Mutations in an antibody Fv directed at a plasma kallikrein Apple domain

The binder covered a patch of strands, adjoining loops and the end of a helix on an Apple domain of human plasma kallikrein. All structures and binding effects described here were predicted by computation, not measured.

Target sequence: CHSKIYPGVDFGGEELNVTFVKGVNVCQETCTKMIRCQFFTYSLLPEDCKEEKCKCFLRLSMDGSPTRIAYGTQGSSGYSLRLC

Starting antibody Fv: VH: EVQLVESGGGLVQPGGSLRLSCAASGFTFSDYSMNWVRQAPGKGLEWVGEIRPKTVKSTTHYAESVKGRFTISRDDSKNSLYLQMNSLKTEDTAVYYCARFNDMPIDDDDEDYQKFPWGQGTTVTVSS VL: DIVMTQTPLSLSVTPGQPASISCKSSQSLPNINGSLYLNWVLQKPGQSPQRLIYEASNRVSGVPDRFSGSGSGTDFTLKISRVEAEDVGVYYCMQSFHHLTFGQGTKLEIK

Co-folded model of the target and the binder:
Amino acid sequence: CHSKIYPGVDFGGEELNVTFVKGVNVCQETCTKMIRCQFFTYSLLPEDCKEEKCKCFLRLSMDGSPTRIAYGTQGSSGYSLRLC
Amino acid sequence: EVQLVESGGGLVQPGGSLRLSCAASGFTFSDYSMNWVRQAPGKGLEWVGEIRPKTVKSTTHYAESVKGRFTISRDDSKNSLYLQMNSLKTEDTAVYYCARFNDMPIDDDDEDYQKFPWGQGTTVTVSS
Amino acid sequence: DIVMTQTPLSLSVTPGQPASISCKSSQSLPNINGSLYLNWVLQKPGQSPQRLIYEASNRVSGVPDRFSGSGSGTDFTLKISRVEAEDVGVYYCMQSFHHLTFGQGTKLEIK
Repeated sequence: CHSKIYPGVDFGGEELNVTFVKGVNVCQETCTKMIRCQFFTYSLLPEDCKEEKCKCFLRLSMDGSPTRIAYGTQGSSGYSLRLC
Repeated sequence: EVQLVESGGGLVQPGGSLRLSCAASGFTFSDYSMNWVRQAPGKGLEWVGEIRPKTVKSTTHYAESVKGRFTISRDDSKNSLYLQMNSLKTEDTAVYYCARFNDMPIDDDDEDYQKFPWGQGTTVTVSS
Repeated sequence: DIVMTQTPLSLSVTPGQPASISCKSSQSLPNINGSLYLNWVLQKPGQSPQRLIYEASNRVSGVPDRFSGSGSGTDFTLKISRVEAEDVGVYYCMQSFHHLTFGQGTKLEIK
């Protein structure tokens, strides 16, 4: 079960959707509710945020793992809780 | 109450073009990916392609058999899905369905999530 | 591309007898067993397709409980415990993880 949130990490993959949500835990919940979503990135970049909501990138890959991982980013990433 | 209605089918010669439409109602069209699926006479179902929501720039994906000849588009203000078919071949003869597969379920609405609504289809015949 | 392969392609069944349809995917789908993305669809004569089973084993509301789905990994099965006349049509397995891809279909007829 991969419930952990990874600060400063971007999980790259094929994009299913992007939504604005209040907080990384809501982003993880959104990914968990979307059956194709395997992992997400919640961006804290100023251009990705407005009115206390920030972009939640909802993503997939063919094997369920990020196809690229970037470190030292402004945001947090994690996995769908359906993978538990 | 999700409804999908295809239109624009007809008879066309090989090499010709045709544009299909799908009118959607009963759901927030702009939130969903939409699909085209076809069925040649006496044959099975074949996925044609999809278009994703505008939030991911309405990216499209196509079956290899139609790539480069067919273009999927959407107009969210009109709740409409389109399939532009160019360089048509006799093998493209089929009933064409639009379909919504729910990959973004809404909390506590298990019945909408379970459903896989299809239109009634529109027939395209490509013959000389 | 994920290829779905069905067997048999045709069934002729005496009413009241069981039927079984197998579906294999060309690769495992994500998650522990891949069952989230395996669907069964029925197209009755003259009708548009309709979903019977979602997430490999869950019946869509209104589908009779004589229909059951099972399987994981790459191997999935649809069973009808007692075939009835209204069950005639073509049954497709469909993966919904990456695009929508269908098996070839299994035509069910009453003997």

Numbering runs sequentially along each chain, not by an antibody scheme. Binder residues are marked heavy or light, and unmarked residues belong to the target. Initially, CDR-H2 lay along E14 to V18, CDR-H3 covered K33 to R36, and the light chain reached Q38, L60 to D63, R82 and L83. Each candidate was made from the incumbent, the best design so far, and compared with it.

Light F97E replaced a ring that rested against Q38, L60, S61 and M62, at a position whose backbone hydrogen-bonded to R36. The variant was predicted to bind worse. Glutamate hydrogen-bonded to Q38 but lost the other contacts, suggesting that a charge suited this partly nonpolar patch poorly.

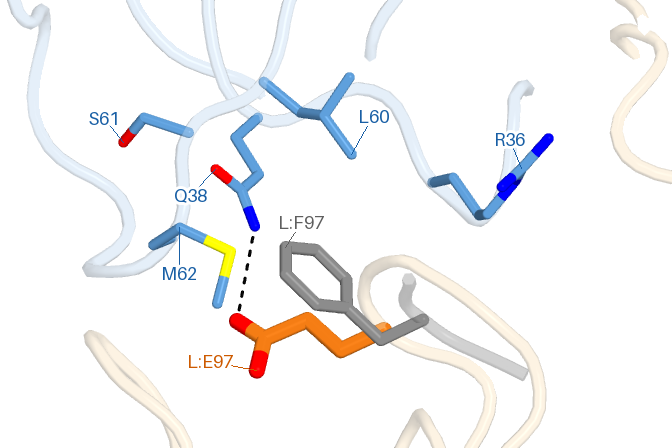
Light F97E is shown with the old side chain gray, the new one orange, and target R36, Q38 and L60 to M62 blue. Each close-up shows one of several predicted models, with close polar atoms joined by dashes; some don't hold up in repeat predictions, and the text doesn't count them.

Heavy V56I + heavy Y113W enlarged a valine lying along E15 to V18 and a tyrosine touching I35. Incorporating both left predicted affinity about the same. Isoleucine kept the strand contacts, as seemed reasonable for another branched hydrophobic residue, while tryptophan only grazed I35.

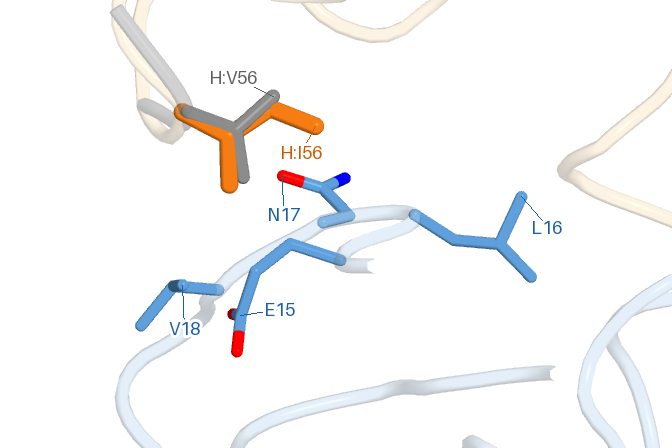
Heavy V56I is shown beside target E15 to V18.

Heavy P53I + heavy F101I changed a proline that skimmed L16 and N17 and a phenylalanine without lasting target contact. In the model, this candidate behaved as the incumbent's equal. Heavy I53 settled against N17 and heavy I101 brushed R36. Contacts were both gained and lost elsewhere, perhaps cancelling out.

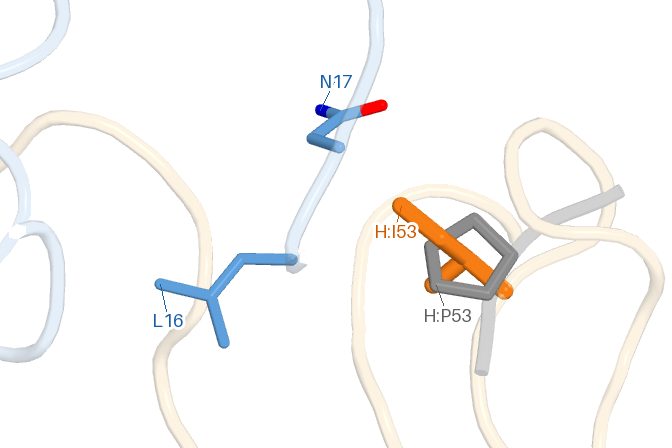
Heavy P53I is shown with target L16 and N17.

Heavy K57G + heavy M104E removed a lysine with no regular partner and a methionine resting on M34. The computed result was parity with the incumbent. Glycine remained out of contact, and glutamate only skimmed K33 and I35. New bonds to R36 from heavy S33 and heavy E50 may have offset the lost packing.

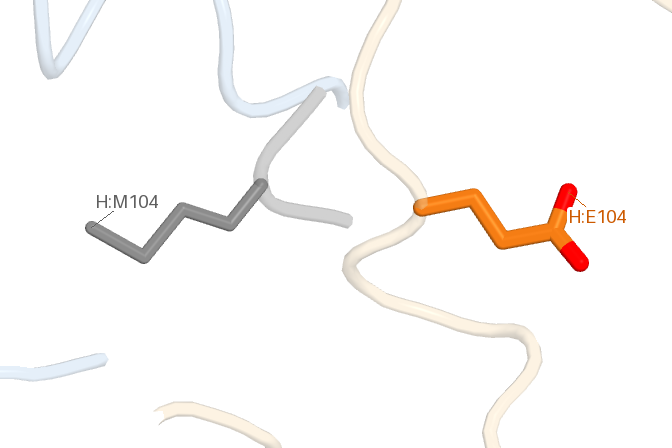
Heavy M104E is shown with the old binder laid onto the new pose.

Light H98G removed a side chain that hydrogen-bonded to E14 and touched M62. In predicted binding, it matched the incumbent. The glycine backbone bonded to R36 while heavy H61 supplied a hydrogen bond to E14, so the interface apparently compensated for the missing histidine.

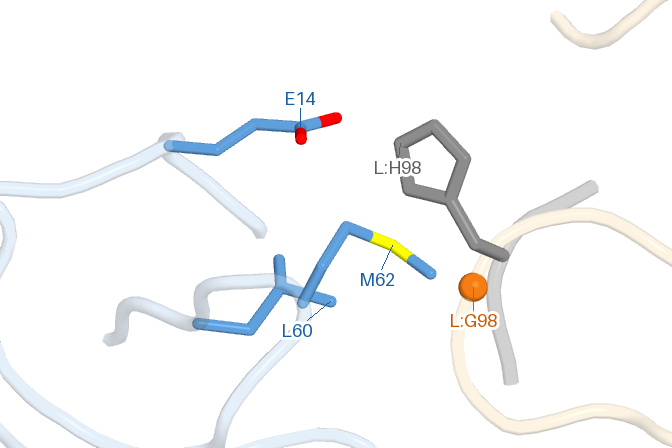
Light H98G is shown with target E14, L60 and M62.

Heavy V56Y put an aromatic ring in place of the valine along E15 to V18. The prediction made it a loser by a wide margin. No reliable pose emerged, so its contacts could not be read. Since isoleucine had been tolerated, tyrosine was plausibly too bulky to fit against the strand.

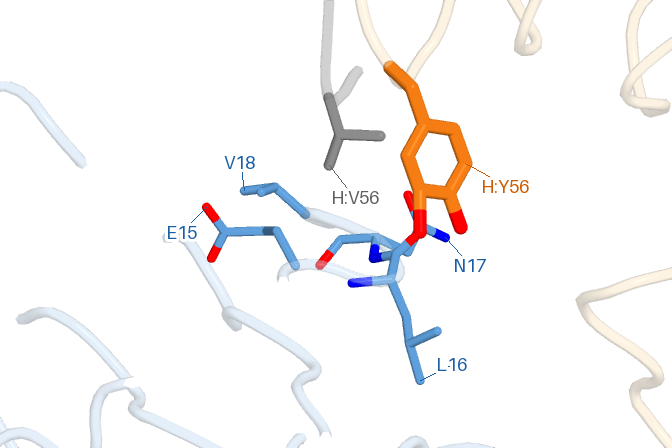
Heavy V56Y is shown with target E15 to V18.

Heavy P105V + light F97N changed the proline against K33 and M34 and the ring against Q38 and L60 to M62. This variant was expected to bind less well. Valine made a backbone hydrogen bond with K33 and asparagine bonded to Q38, but the original packing disappeared at both sites. Either loss could have been responsible.

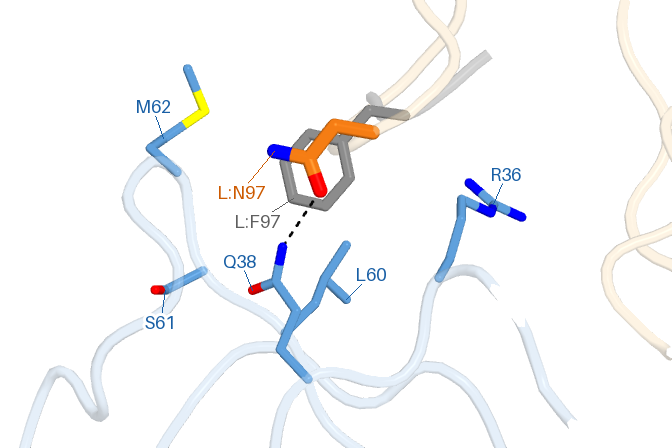
Light F97N is shown with target R36, Q38 and L60 to M62.

Heavy V56T + light H98L altered the valine on the strand and the histidine contacting E14 and M62. Together they reduced modelled affinity. Threonine retained only N17, while leucine kept M62 and bonded to R36 through its backbone. Because the histidine had already been dispensable, the more polar threonine was the likelier cause, though it was not tested alone.

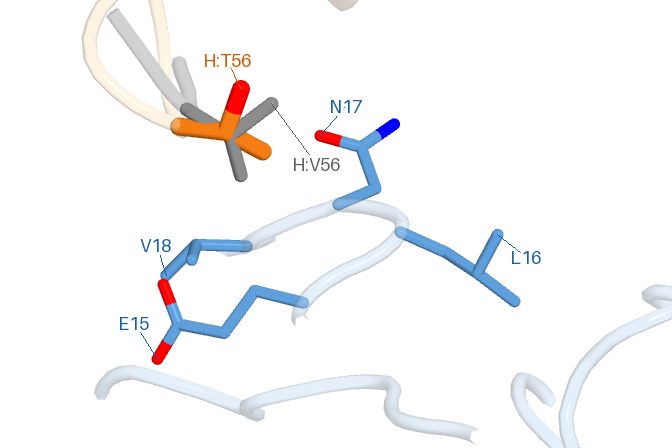
Heavy V56T is shown alongside target E15 to V18.

Heavy M104W + light L29K replaced the methionine on M34 and a leucine lacking stable target contact. The candidate behaved as a greatly improved binder in the prediction and became the incumbent. Tryptophan spanned T30 and M34, lysine lay against D63, and heavy D103 gained a backbone hydrogen bond with I35. Broader helix coverage or a positive charge near an acidic residue could have helped, and this candidate alone could not separate them.

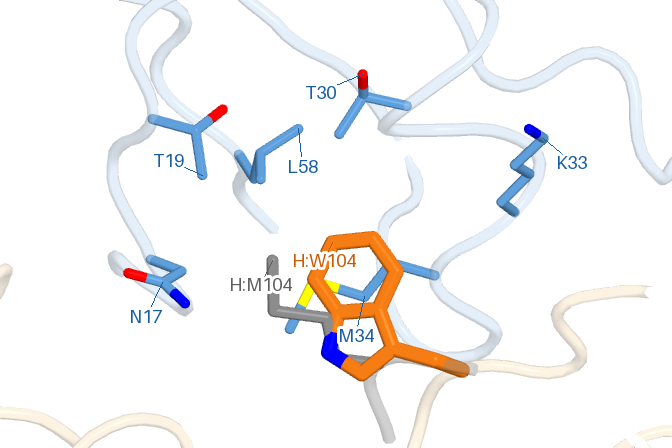
Heavy M104W is shown among target residues including T30, K33 and M34.

Heavy Y113Q + light F97S exchanged a tyrosine now only grazing I35 and the phenylalanine on Q38 and M62. The computed result was a large loss relative to the new incumbent. Glutamine found no steady partner, serine made only a backbone bond to Q38, and heavy W104 left T30 and M34. This resembled the earlier polar replacements of light F97, although the heavy mutation may have contributed.

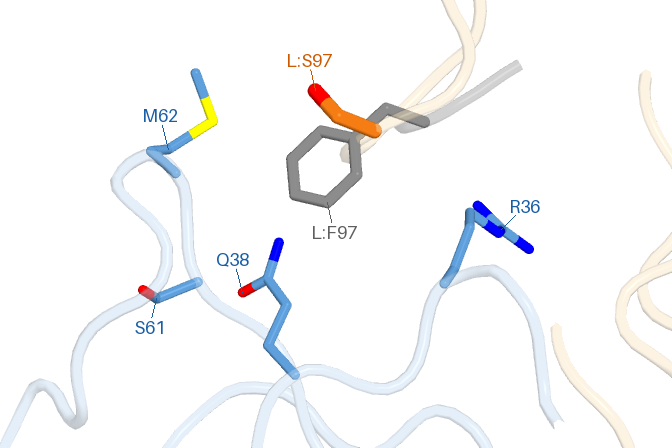
Light F97S is shown with target R36, Q38, S61 and M62.

Light N31R lengthened a residue that hydrogen-bonded to S65 and the backbone of D63. Its predicted binding was level with the incumbent's. Arginine kept the S65 bond, lay against G64 and bonded to that residue's backbone, apparently trading one loop contact for a comparable one.

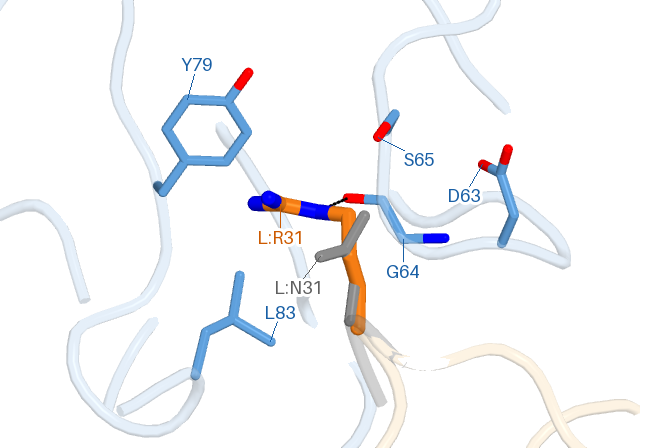
Light N31R is shown with target D63 to S65, Y79 and L83.

Heavy Y113F + light H99E changed residues that lightly touched I35 and R36, respectively. The pair was a predicted loser for binding. Neither new side chain held a target contact, and light-chain packing on G64 and R82 disappeared. With other contacts gained, these shifts did not clearly explain the decline.

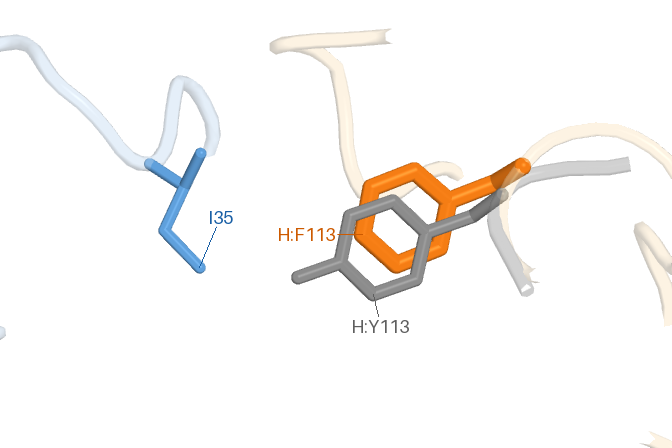
Heavy Y113F is shown with target I35.

Heavy W104G removed the ring covering T30 and M34. The variant was predicted to bind slightly better and became the incumbent. Glycine scarcely reached K33 and M34, but heavy I106 formed a backbone bond with K33, and heavy S33 and heavy F101 engaged R36, possibly because the loop could resettle. The tryptophan was thus unnecessary for retaining the earlier gain, which pointed toward light K29.

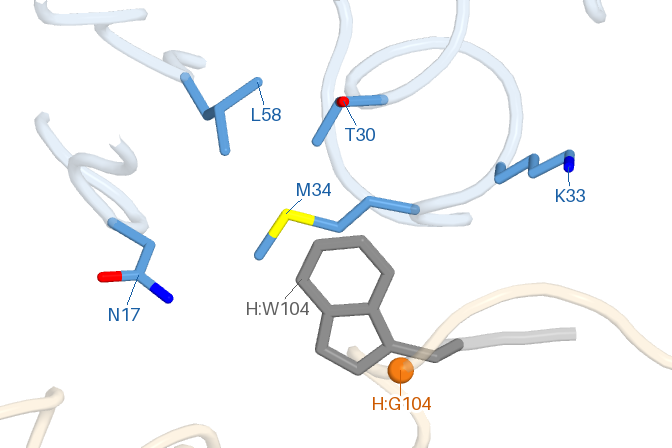
Heavy W104G is shown with target residues including T30, K33 and M34.

Heavy G104Q + light Q27L changed that glycine near K33 and M34, along with a glutamine bonded to the M62 backbone. Incorporating them did not appreciably alter computed affinity. Heavy Q104 only brushed N17, K33 and M34, and leucine lost the M62 bond. Added packing elsewhere on E14, M34 and I35 may have compensated.

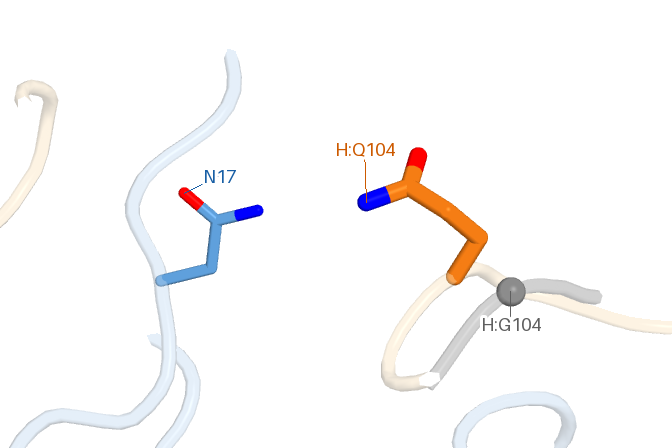
Heavy G104Q is shown near target N17.

Heavy V56T + heavy I106Y replaced the valine on E15 to N17 and an isoleucine that touched K33 and R82 and shared a backbone bond with K33. The modelled candidate behaved as a weaker binder. Threonine kept its strand contacts, but heavy R52 lost its bond to the E15 backbone. Tyrosine kept its packing and bonded to R82 instead of K33. Both threonine-bearing candidates had now fared worse, suggesting, without isolating, a cost of polarity at heavy position 56.

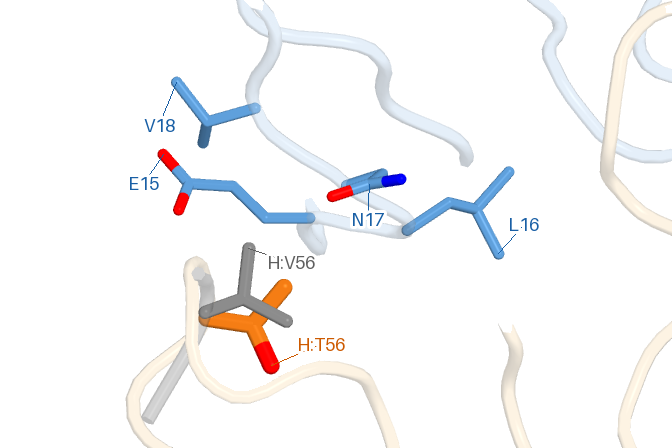
Heavy V56T is shown with target E15, L16, N17 and V18.

Light F97L substituted an aliphatic side chain for the ring, which then touched Q38, L60 and S61. The predicted result was parity with the incumbent. Leucine kept the backbone bond to R36 but not the ring's packing. Set against the polar replacements, this suggested that hydrophobic character mattered more here than those particular contacts.

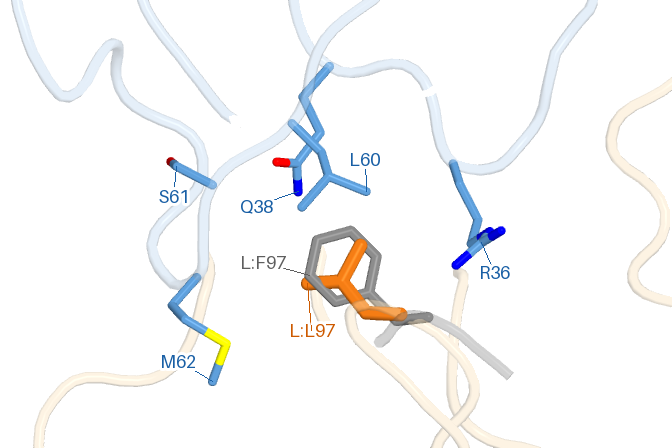
Light F97L is shown with target R36, Q38 and L60 to M62.

Heavy F101I + light N33D changed a phenylalanine against R36 and an asparagine just reaching L83. The pair matched the incumbent in computed binding. Both contacts persisted, suggesting that packing against R36 did not require an aromatic ring and that the rim near L83 tolerated a charge.

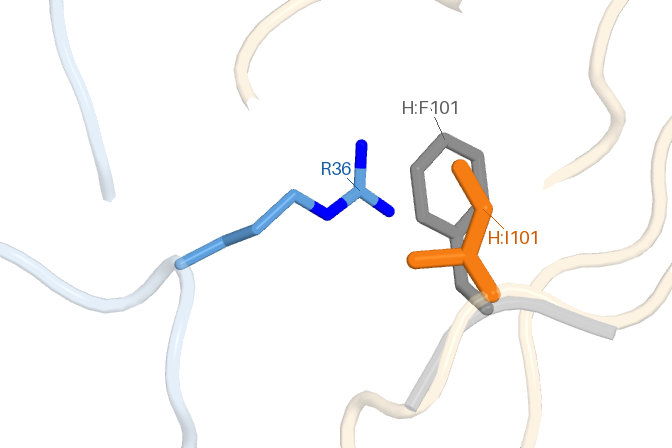
Heavy F101I is shown beside target R36.

Heavy P53I + heavy G104W replaced the proline, now resting on N17, and the glycine skimming K33 and M34. The prediction made this a narrow winner, and it became the incumbent. Isoleucine stayed on N17, tryptophan covered T30, K33 and M34, and heavy D103 regained its backbone bond with I35. Only heavy I53 distinguished it from the earlier tryptophan-bearing incumbent, suggesting a small benefit from isoleucine in this background.

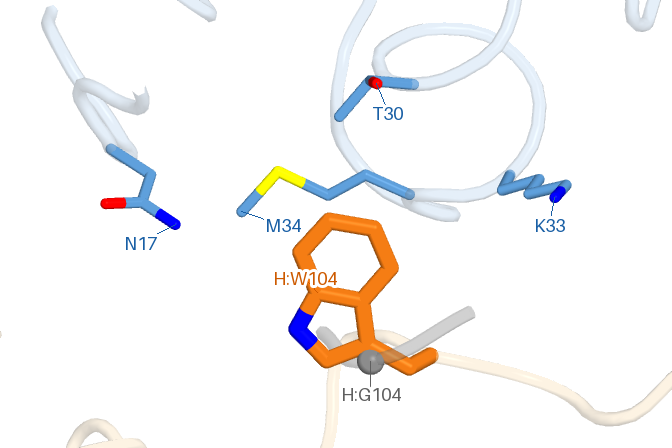
Heavy G104W is shown with target N17, T30, K33 and M34.

Heavy F101E + heavy P105R introduced charges at positions resting on R36 and I35, respectively. The variant was predicted to bind worse. Glutamate touched R36 without forming a salt bridge. Arginine gave up I35, made a backbone bond with K33 and came close to R82, where repulsion between positive charges may have contributed to the loss.

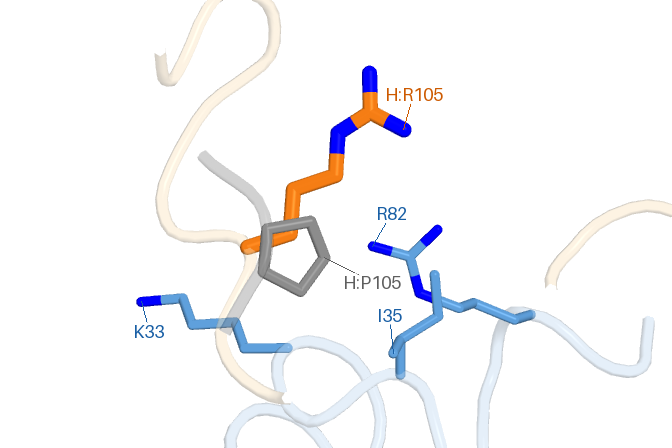
Heavy P105R is shown with target K33, I35 and R82.

The best design overall carried heavy P53I + heavy M104W + light L29K. It was predicted to bind far better than the starting Fv, and its interface was modelled with confidence.

Final design: VH: EVQLVESGGGLVQPGGSLRLSCAASGFTFSDYSMNWVRQAPGKGLEWVGEIRIKTVKSTTHYAESVKGRFTISRDDSKNSLYLQMNSLKTEDTAVYYCARFNDWPIDDDDEDYQKFPWGQGTTVTVSS VL: DIVMTQTPLSLSVTPGQPASISCKSSQSKPNINGSLYLNWVLQKPGQSPQRLIYEASNRVSGVPDRFSGSGSGTDFTLKISRVEAEDVGVYYCMQSFHHLTFGQGTKLEIK

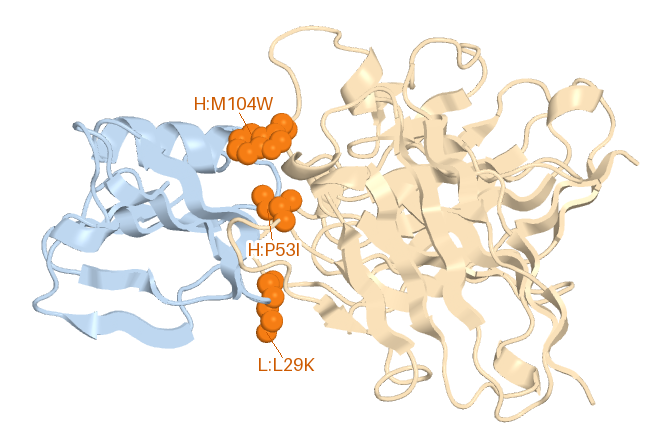
The final complex is shown with the target pale blue, the binder pale orange, and side chains that differ from the start as orange spheres.

Taken together, the predictions favored a charged core surrounded by nonpolar packing. In the final model, acidic heavy E50 and heavy D103 formed salt bridges with R36, basic heavy R52 paired with E14, and light Y37 hydrogen-bonded to Q38 and the I35 backbone. These binder positions were never mutated, so their importance was inferred from contacts alone.

Around that core, the predictions favored a compact hydrophobic residue, valine or isoleucine, at heavy 56 against E15 to N17, and phenylalanine or leucine at light 97 near Q38 and M62. Lysine at light 29, beside D63, was the likeliest source of the large predicted gain, and isoleucine at heavy 53 appeared to add a little. Heavy 104 accommodated either tryptophan on the helix or glycine with shifted loop contacts, while light 31 and light 98 also tolerated change. The predictions argued against a bulky ring at heavy 56 and polar or acidic residues at light 97. Less firmly, because the evidence came from paired mutations, they also disfavored threonine at heavy 56 and a positive charge at heavy 105 near R82.